# A minibinder against a Desulfovibrionaceae helix-turn-helix regulator

The target is a helix-turn-helix transcriptional regulator from Desulfovibrionaceae.

Target sequence: MARNKEGKQPLCPLEYGLDIFNGKWKTRIICLLGASGTLRYKEIRDNLDGLTDAVLAATLRDMVNDRIVDRRQYNEIPPRVEYSLSEKGASAHKILRSICCWAVRYCPLPEESLPPCKKVGGCPL

Starting binder sequence: SSVDAAEIAEGAVYFLFAGDEEEARKFLSRLKGNPEKAEEFKEELKEYDKEAQERVMALYEEVMAQ

The predicted pose of the binder on its target:
């Protein structure tokens, strides 16, 4: 019997989709890459306060394995590795923006404390 | 070698913490026989947090002793 990485029965499509966003850092990484396009490892880490190398590396590997993030090595001098959203990841980013647009009118935080993409006027629906 | 020390450091950190120790060892094995690159790798590794430095260096010592 096929099982997911947690050893459970196959998830329904909704549970599969929600698991893509599960965890503290996955949605933040999707949003960061969606806004920035392509970043190197250190650039991702430096943009996310409190993110350790252990958590970032494990999270990125999960997202690469789920085909949400592309990790690409460019054969130039010096060689470099860059991270970007895949086509699947970009489509997931649109879903997150829709969730934010829906949630913004209910969010208990003051508007001035929200990032621009999460304010009512900055949410394109 | 065309492989940059920064790429080796990132690859070792990435795969080691992702739970793929075999792949992390492959990155580190590229340092064998190249002491100048090994020193550059150690300098690049300083860009990472203390836990990453400690764990990657422990694996590095194992690889280099083989």
């Amino acid at each position: 019997m096929a099982r997911n990485k947690e050893g459970k029965q196959p998830l329904c499509p909704l549970e599969y989709g929600l698991d893509i966003f599960n965890g503290k850092w996955k949605t933040r990484i999707i949003c960061l890459l969606g806004a920035s396009g392509t970043l190197r490892y250190k650039e991702i880490r430096d943009n996310l306060d409190g993110l350790t190398d252990a958590v970032l590396a494990a999270t990125l590997r999960d997202m690469v394995n789920d085909r949400i993030v592309d990790r690409r090595q460019y054969n130039e001098i010096p060689p470099r590795v860059e991270y970007s959203l895949s086509e699947k990841g970009a489509s997931a980013h649109k879903i997150l923006r829709s969730i934010c647009c829906w949630a913004v009118r209910y969010c208990p935080l003051p508007e001035e404390s929200l990032p621009p993409c999460k304010k009512v006027g900055g949410c394109p629906l | 070698s065309s492989v940059d020390a920064a790429e080796i450091a990132e690859g070792a950190v990435y795969f080691l913490f992702a739970g793929d120790e075999e792949e992390a060892r492959k990155f580190l094995s590229r340092l064998k026989g190249n002491p100048e690159k090994a020193e550059e790798f150690k300098e690049e590794l300083k860009e990472y947090d203390k836990e990453a430095q400690e764990r990657v260096m422990a694996l590095y010592e194992e690889v280099m002793a083989q």

All structures and binding outcomes described here are computed predictions, and none comes from an experiment.

## The binder's first helix and its loops

Step 1 makes the substitutions Y14F and F17D in the binder's first helix. Y14 rests against target L60, R61 and R71, while F17 covers target D53 and A54. The modelled interface deteriorates, and the starting design is retained. The variant has no reliable placement on the target. Losing the tyrosine hydroxyl may matter, as may exchanging an aromatic ring for a carboxylate beside the acidic D53.

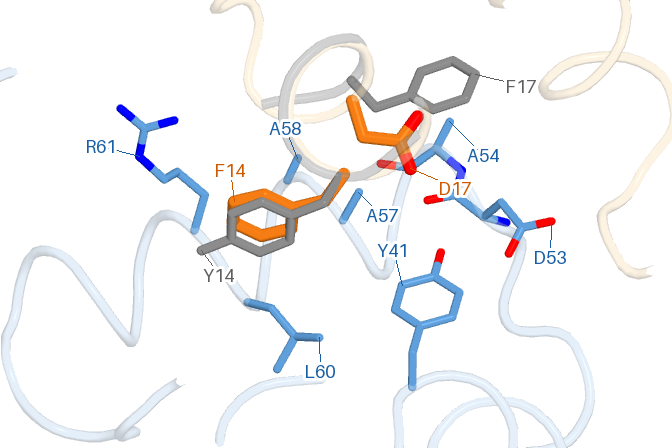
Y14F and F17D overlaid on the earlier pose, with old side chains in gray, new ones in orange and target residues, including D53, A54, L60 and R61, in blue. In every panel, a dashed line is a polar contact in that particular model; the discussion ignores those that don't recur across predictions.

Step 2 changes two binder loop residues, with D4H and D49Y. D4 touches target P78 and P79. D49 sits against target D53 despite their like charges, each hydrogen bonding to the other's backbone. The pair is predicted to be damaging and is set aside. No trustworthy complex emerges, but tyrosine plausibly cannot reproduce the close hydrogen bonding of a short aspartate. The histidine's share is unknown.

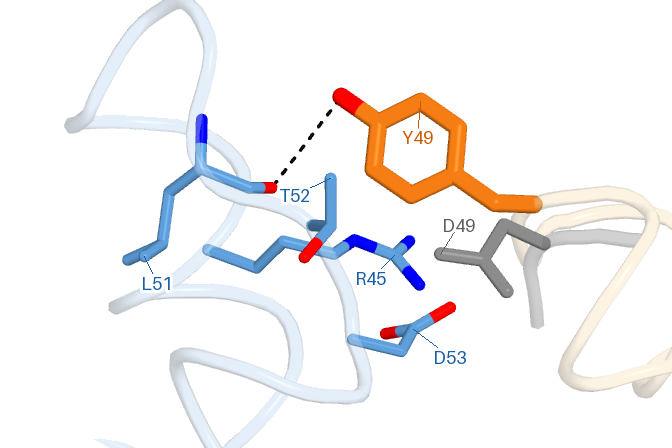
Binder substitution D49Y beside target R45, L51, T52 and D53.

In step 3, the first helix receives E10L and V13Y. E10 lies against target Y41 and hydrogen bonds to target Y83, and V13 meets target D53. This variant is expected to be a weaker binder than the start. Its position on the target is uncertain. Leucine lacks the glutamate's hydrogen bonding group, and tyrosine may be too large for the valine's space.

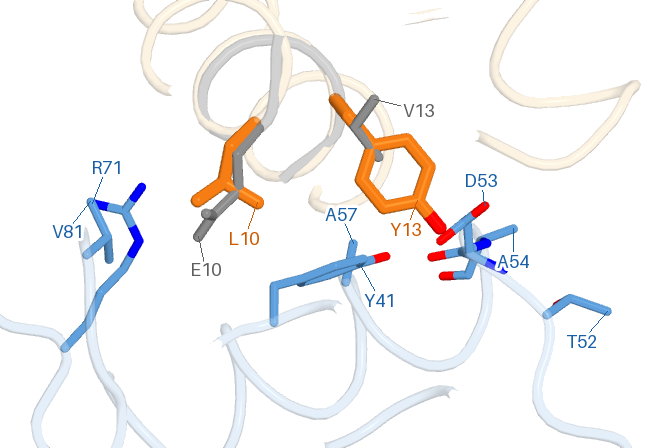
E10L and V13Y superimposed on the earlier pose, near target Y41, D53, A57 and R71.

Step 4 combines G11D with D49N. Binder G11 just grazes target R71, and binder D49 trades hydrogen bonds with target D53. The modelled interface deteriorates, so the start remains the best design so far. No dependable binding geometry is found. Although asparagine would remove the repulsion with D53, it may accept a backbone hydrogen bond less well; alternatively, a side chain at position 11 may crowd the interface.

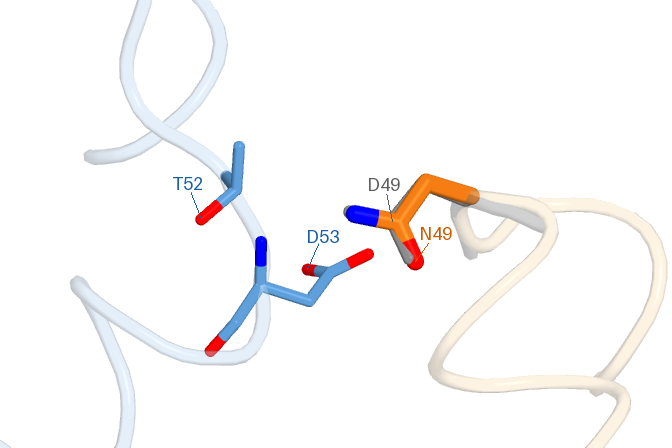
D49N placed on the earlier pose, with target T52 and D53.

## The binder's helices and the surface around target D53

Step 5 introduces I8V in the binder's first helix and F27Y in its second. Neither original residue has a persistent contact with the target. The modelled interface improves, and both substitutions are carried forward. Y27 now brushes target R71 and Q73, V8 still has no steady partner, and binder D4 loses its contact with target P78. The added hydroxyl may suit this polar edge, though such light contacts do not fully explain the gain.

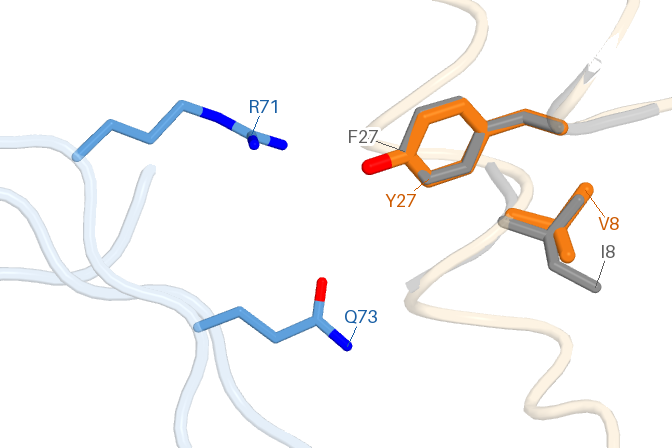
Binder substitutions F27Y and I8V, shown with target R71 and Q73.

Step 6 alters two aromatic binder residues through F17Y and Y48D. In the best design so far, F17 touches target A54, and Y48 leans on target Y41 and D53. The combination is predicted to be severely damaging. The variant cannot be placed with confidence. One likely cost is replacing the broad ring of Y48 with a negative charge near D53, although the hydroxyl at position 17 could also contribute.

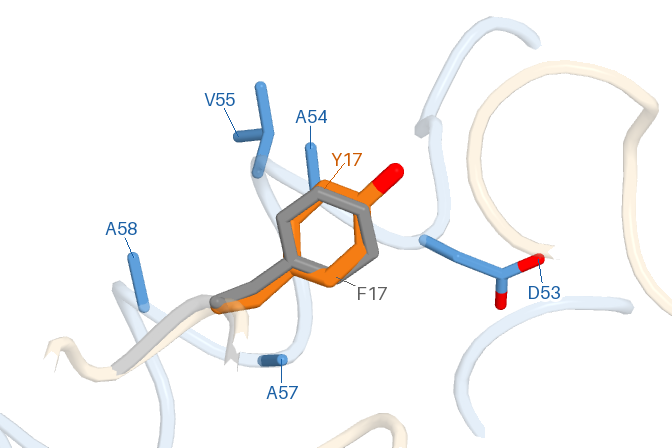
F17Y overlaid on the earlier pose, facing target D53, A54, A57 and A58.

Step 7 pairs E10D with Y14H. Binder E10 contacts target Y41 and V81, forms a salt bridge with R71 and hydrogen bonds to Y83. Binder Y14 lies among target L60, R61, R71 and Y83. A much weaker binder is expected, and the pair is dropped. With no credible complex to inspect, the reason is an inference: both replacements are smaller and may fall short of these partners.

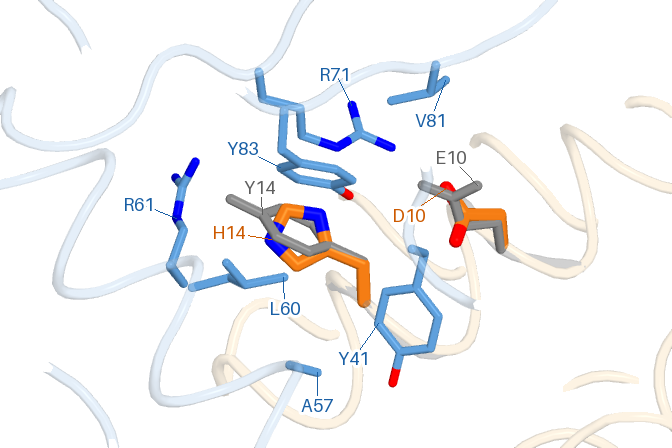
Y14H and E10D on the earlier pose, among target Y41, L60, R61, R71 and Y83.

The substitutions in step 8 are F17W and D49Y, at the binder ring touching target A54 and the aspartate bonded to target D53. The modelled interface deteriorates sharply. No well-defined arrangement results, as in step 2, which also contains D49Y. That recurrence casts suspicion on position 49 without clearing the bulky tryptophan.

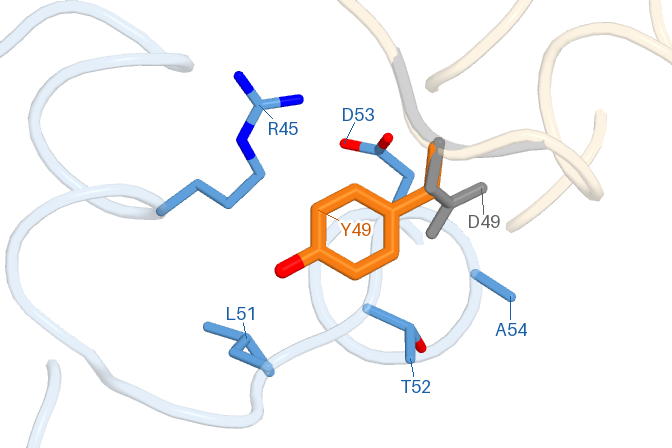
D49Y superimposed on the earlier pose, near target R45, T52, D53 and A54.

Step 9 makes V13A and A52L. Binder V13 lightly touches target Y41, D53 and A57, while A52, in the binder's fourth helix, sits against D53. Together they are predicted to be highly damaging. The mode of binding is left unresolved. Leucine may need more room than the approach to D53 allows, and alanine at position 13 may leave a gap.

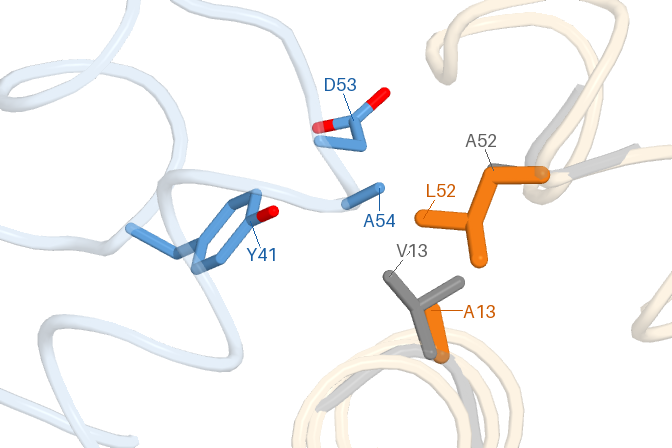
V13A and A52L on the earlier pose, with target Y41, D53 and A54.

Step 10 makes D49H alone, replacing the binder aspartate that hydrogen bonds to the backbone of target D53. The result is expected to be a far weaker binder. It has no reliable placement, and here the cost belongs to a single substitution. D53 lies at the start of a target helix, where exposed backbone NH groups generally favor a compact, negatively charged acceptor. Histidine is probably a poor substitute in that role.

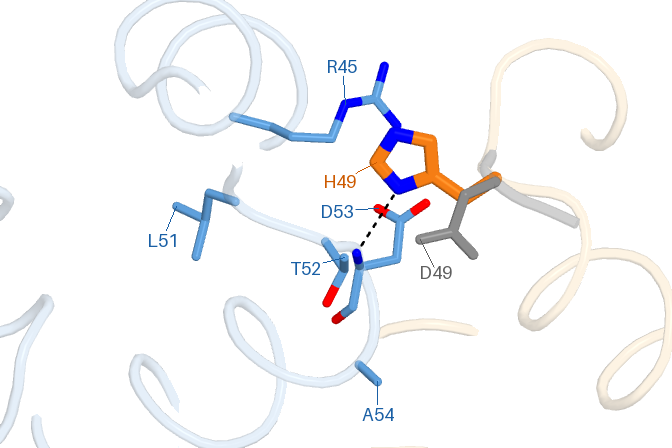
Binder substitution D49H beside target R45, L51, T52, D53 and A54.

In step 11, G11S adds a side chain where the binder skims target R71, and F17G removes the ring resting on target A54. The modelled interface deteriorates, leaving the step 5 design in place. S11 gains a hydrogen bond to R71, but G17 makes only glancing contact with target A54, A57 and A58, and binder A52 loses touch with target D53. Lost aromatic surface and glycine's low helix propensity may outweigh the new bond.

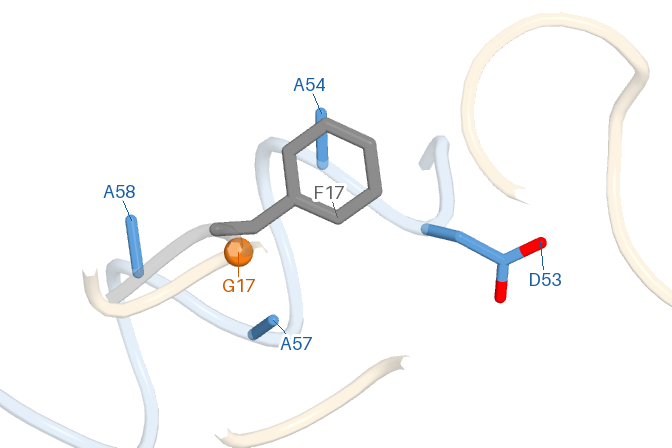
Binder substitution F17G opposite target D53, A54, A57 and A58.

## The target loop at I77 and P78

Step 12 makes the single substitution R30Y in the binder's second helix, where the arginine has no lasting target contact. The modelled interface improves greatly, and this becomes the best design so far. Y30 settles against target I77 and P78, probably because a flat ring complements their nonpolar surfaces better than a flexible, charged side chain does.

Other contacts shift as well. Binder E7 gives up a hydrogen bond to target Q73, gaining a salt bridge with target R40 and contact with P78 and R80. Binder E10 loses its bond to target Y83, and binder Y14 no longer rests on target L60.

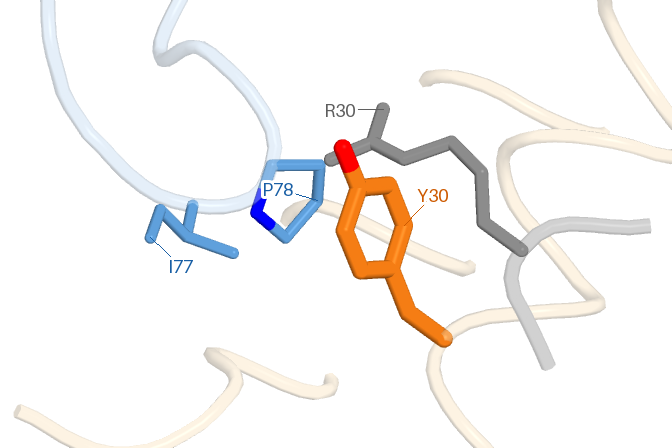
Binder substitution R30Y with target I77 and P78.

Step 13 combines E10P and Y30W. Binder E10 now forms a salt bridge with target R40 and touches Y41, while binder Y30 covers target I77 and P78. The pair is predicted to be strongly damaging. W30 keeps the loop contacts and P10 still meets Y41, but the salt bridge at position 10 is gone, and binder E7 loses contact with P78. Gains elsewhere, including a salt bridge from binder E44 to target K42, do not compensate. Proline, which tends to distort helices, is the likelier cause, though neither substitution is tested alone.

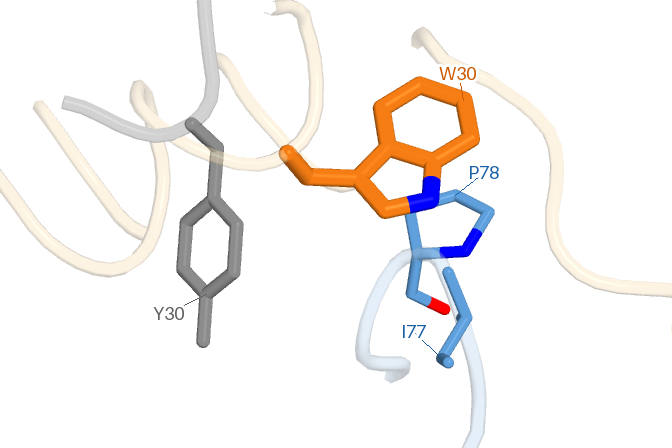
Binder substitution Y30W with target I77 and P78.

## Between target Y41 and D53

Step 14 applies D49Y by itself to the best design so far, in which binder D49 still exchanges hydrogen bonds with target D53. A much weaker binder is expected. The tyrosine lies against target Y41, K42 and R45, and the bonds to D53 disappear. As with histidine, a larger side chain seems unable to make up for the aspartate's specific hydrogen bonding.

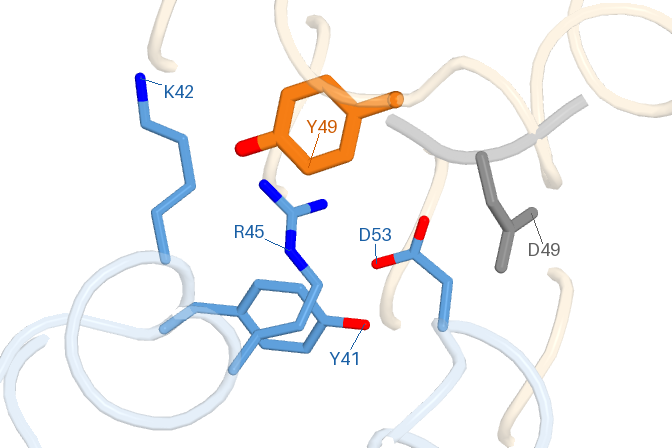
D49Y with the old binder overlaid on the new pose, near target Y41, K42, R45 and D53.

Step 15 makes V13N, changing the binder valine that rests on target D53. The modelled interface deteriorates markedly, and valine stays. N13 hydrogen bonds to target Y41, while binder F17 loses its contact with D53. The new bond probably fails to repay the cost of stripping water from an amide and disturbing a snug nonpolar fit.

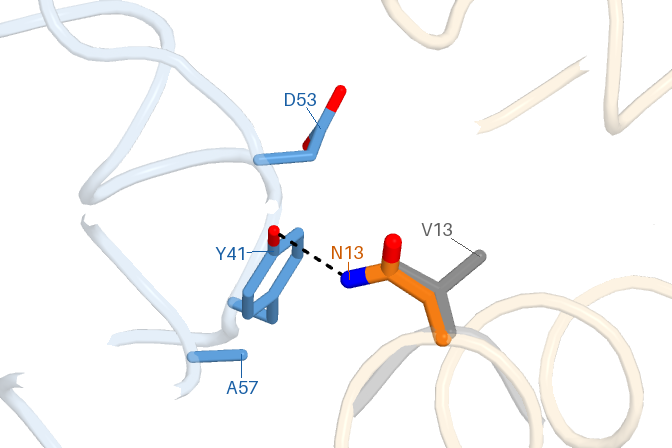
Binder substitution V13N among target Y41, D53 and A57.

## Polar side chains around the target site

Step 16 brings E7N and F15Y into the binder's first helix. E7 forms a salt bridge with target R40 and touches P78 and R80; F15 lies along target R71. The pair is predicted to be advantageous and is carried forward. N7 stays against P78 and R80 while hydrogen bonding to target R40, E76 and the backbone of P78. Y15 keeps its contact with R71 and adds hydrogen bonds to target R71 and Q73.

Amides and hydroxyls can both donate and accept hydrogen bonds, which may suit this mixed polar surface, but the credit cannot be divided. Elsewhere, binder Y27 loses contact with target P79, and binder D4 comes close to the like-charged target E76.

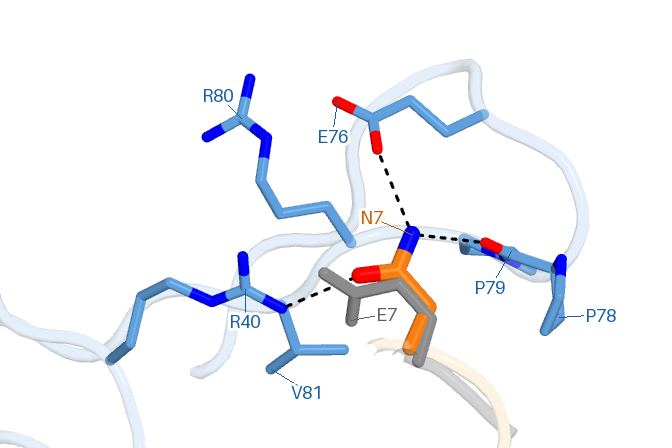
Binder substitution E7N with target R40, E76, P78 and R80.

Step 17 makes D4N and R55K. Binder D4 sits near target E76 and shares a backbone hydrogen bond with target I77, whereas binder R55 has no regular target partner. The substitutions are predicted to be tolerated, with no clear gain, and are not adopted. N4 keeps the backbone bond and hydrogen bonds to E76, and K55 remains unengaged. Relieving the repulsion may count for little if water already screens it.

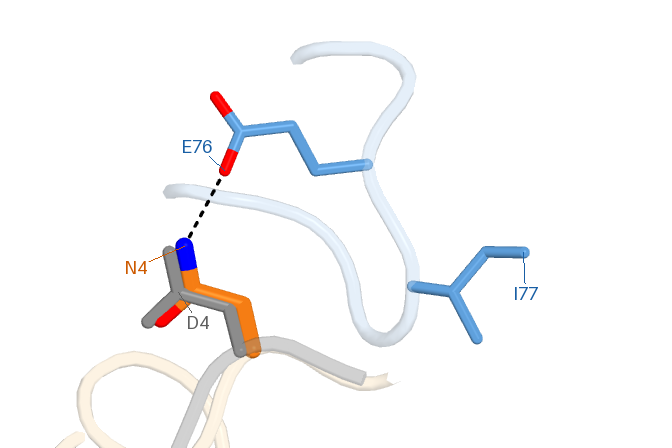
Binder substitution D4N beside target E76 and I77.

Step 18 combines G19N with E47K. Binder G19 grazes target R61. E47, in the binder's third helix, lies against target K42 in a salt bridge, and its backbone hydrogen bonds to target R45. The modelled interface is about as good as before, so the step 16 design is kept. N19 only brushes R61, and K47 retains the K42 contact and the backbone bond. The lost salt bridge therefore appears dispensable, at least in this pairing.

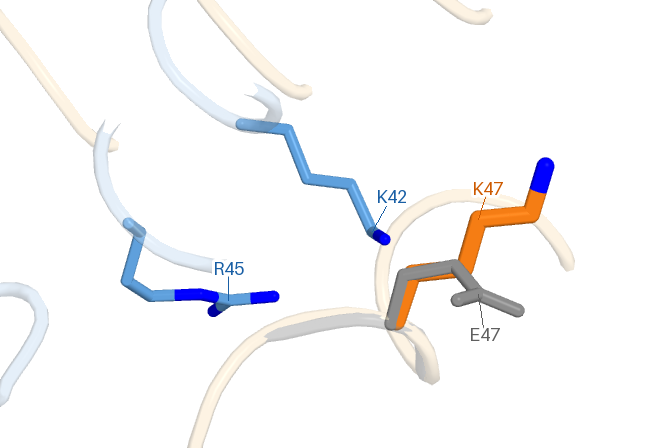
Binder substitution E47K beside target K42 and R45.

## The interface as a whole

The best design overall is that of step 16, which carries E7N, I8V, F15Y, F27Y and R30Y. Its interface is modelled with confidence, and it is expected to be a much stronger binder than the start.

Final binder sequence: SSVDAANVAEGAVYYLFAGDEEEARKYLSYLKGNPEKAEEFKEELKEYDKEAQERVMALYEEVMAQ

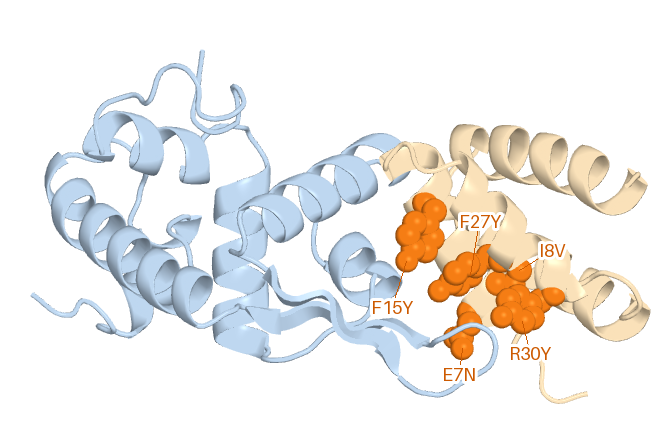
The whole final complex, with the target in pale blue, the binder in pale orange and side chains that differ from the start as orange spheres.

At the target's I77 and P78 loop, the predictions favor an aromatic ring at binder position 30, where tyrosine alone brings a large gain. They also favor asparagine at 7 together with tyrosine at 15, supplying hydrogen bonds to target R40, E76, R71 and Q73. Binder V8 and Y27 are likewise supported as a pair, and both touch target P78 in the final model.

Around target D53, the predictions favor aspartate at binder position 49, despite the like charge, and a compact nonpolar valine at 13. Paired substitutions suggest, less directly, keeping the binder's glutamate at 10, the rings of Y14, F17 and Y48, and a small alanine at 52. Binder positions 4, 19, 47 and 55 appear more permissive.

The choices to avoid, on these predictions, are bulky rings at 49, a polar amide at 13 and probably new prolines or glycines in the first helix. An added hydrogen bond or a relieved repulsion does not by itself ensure stronger predicted binding. The favored designs extend their contacts along the target loop while preserving the close fit around D53.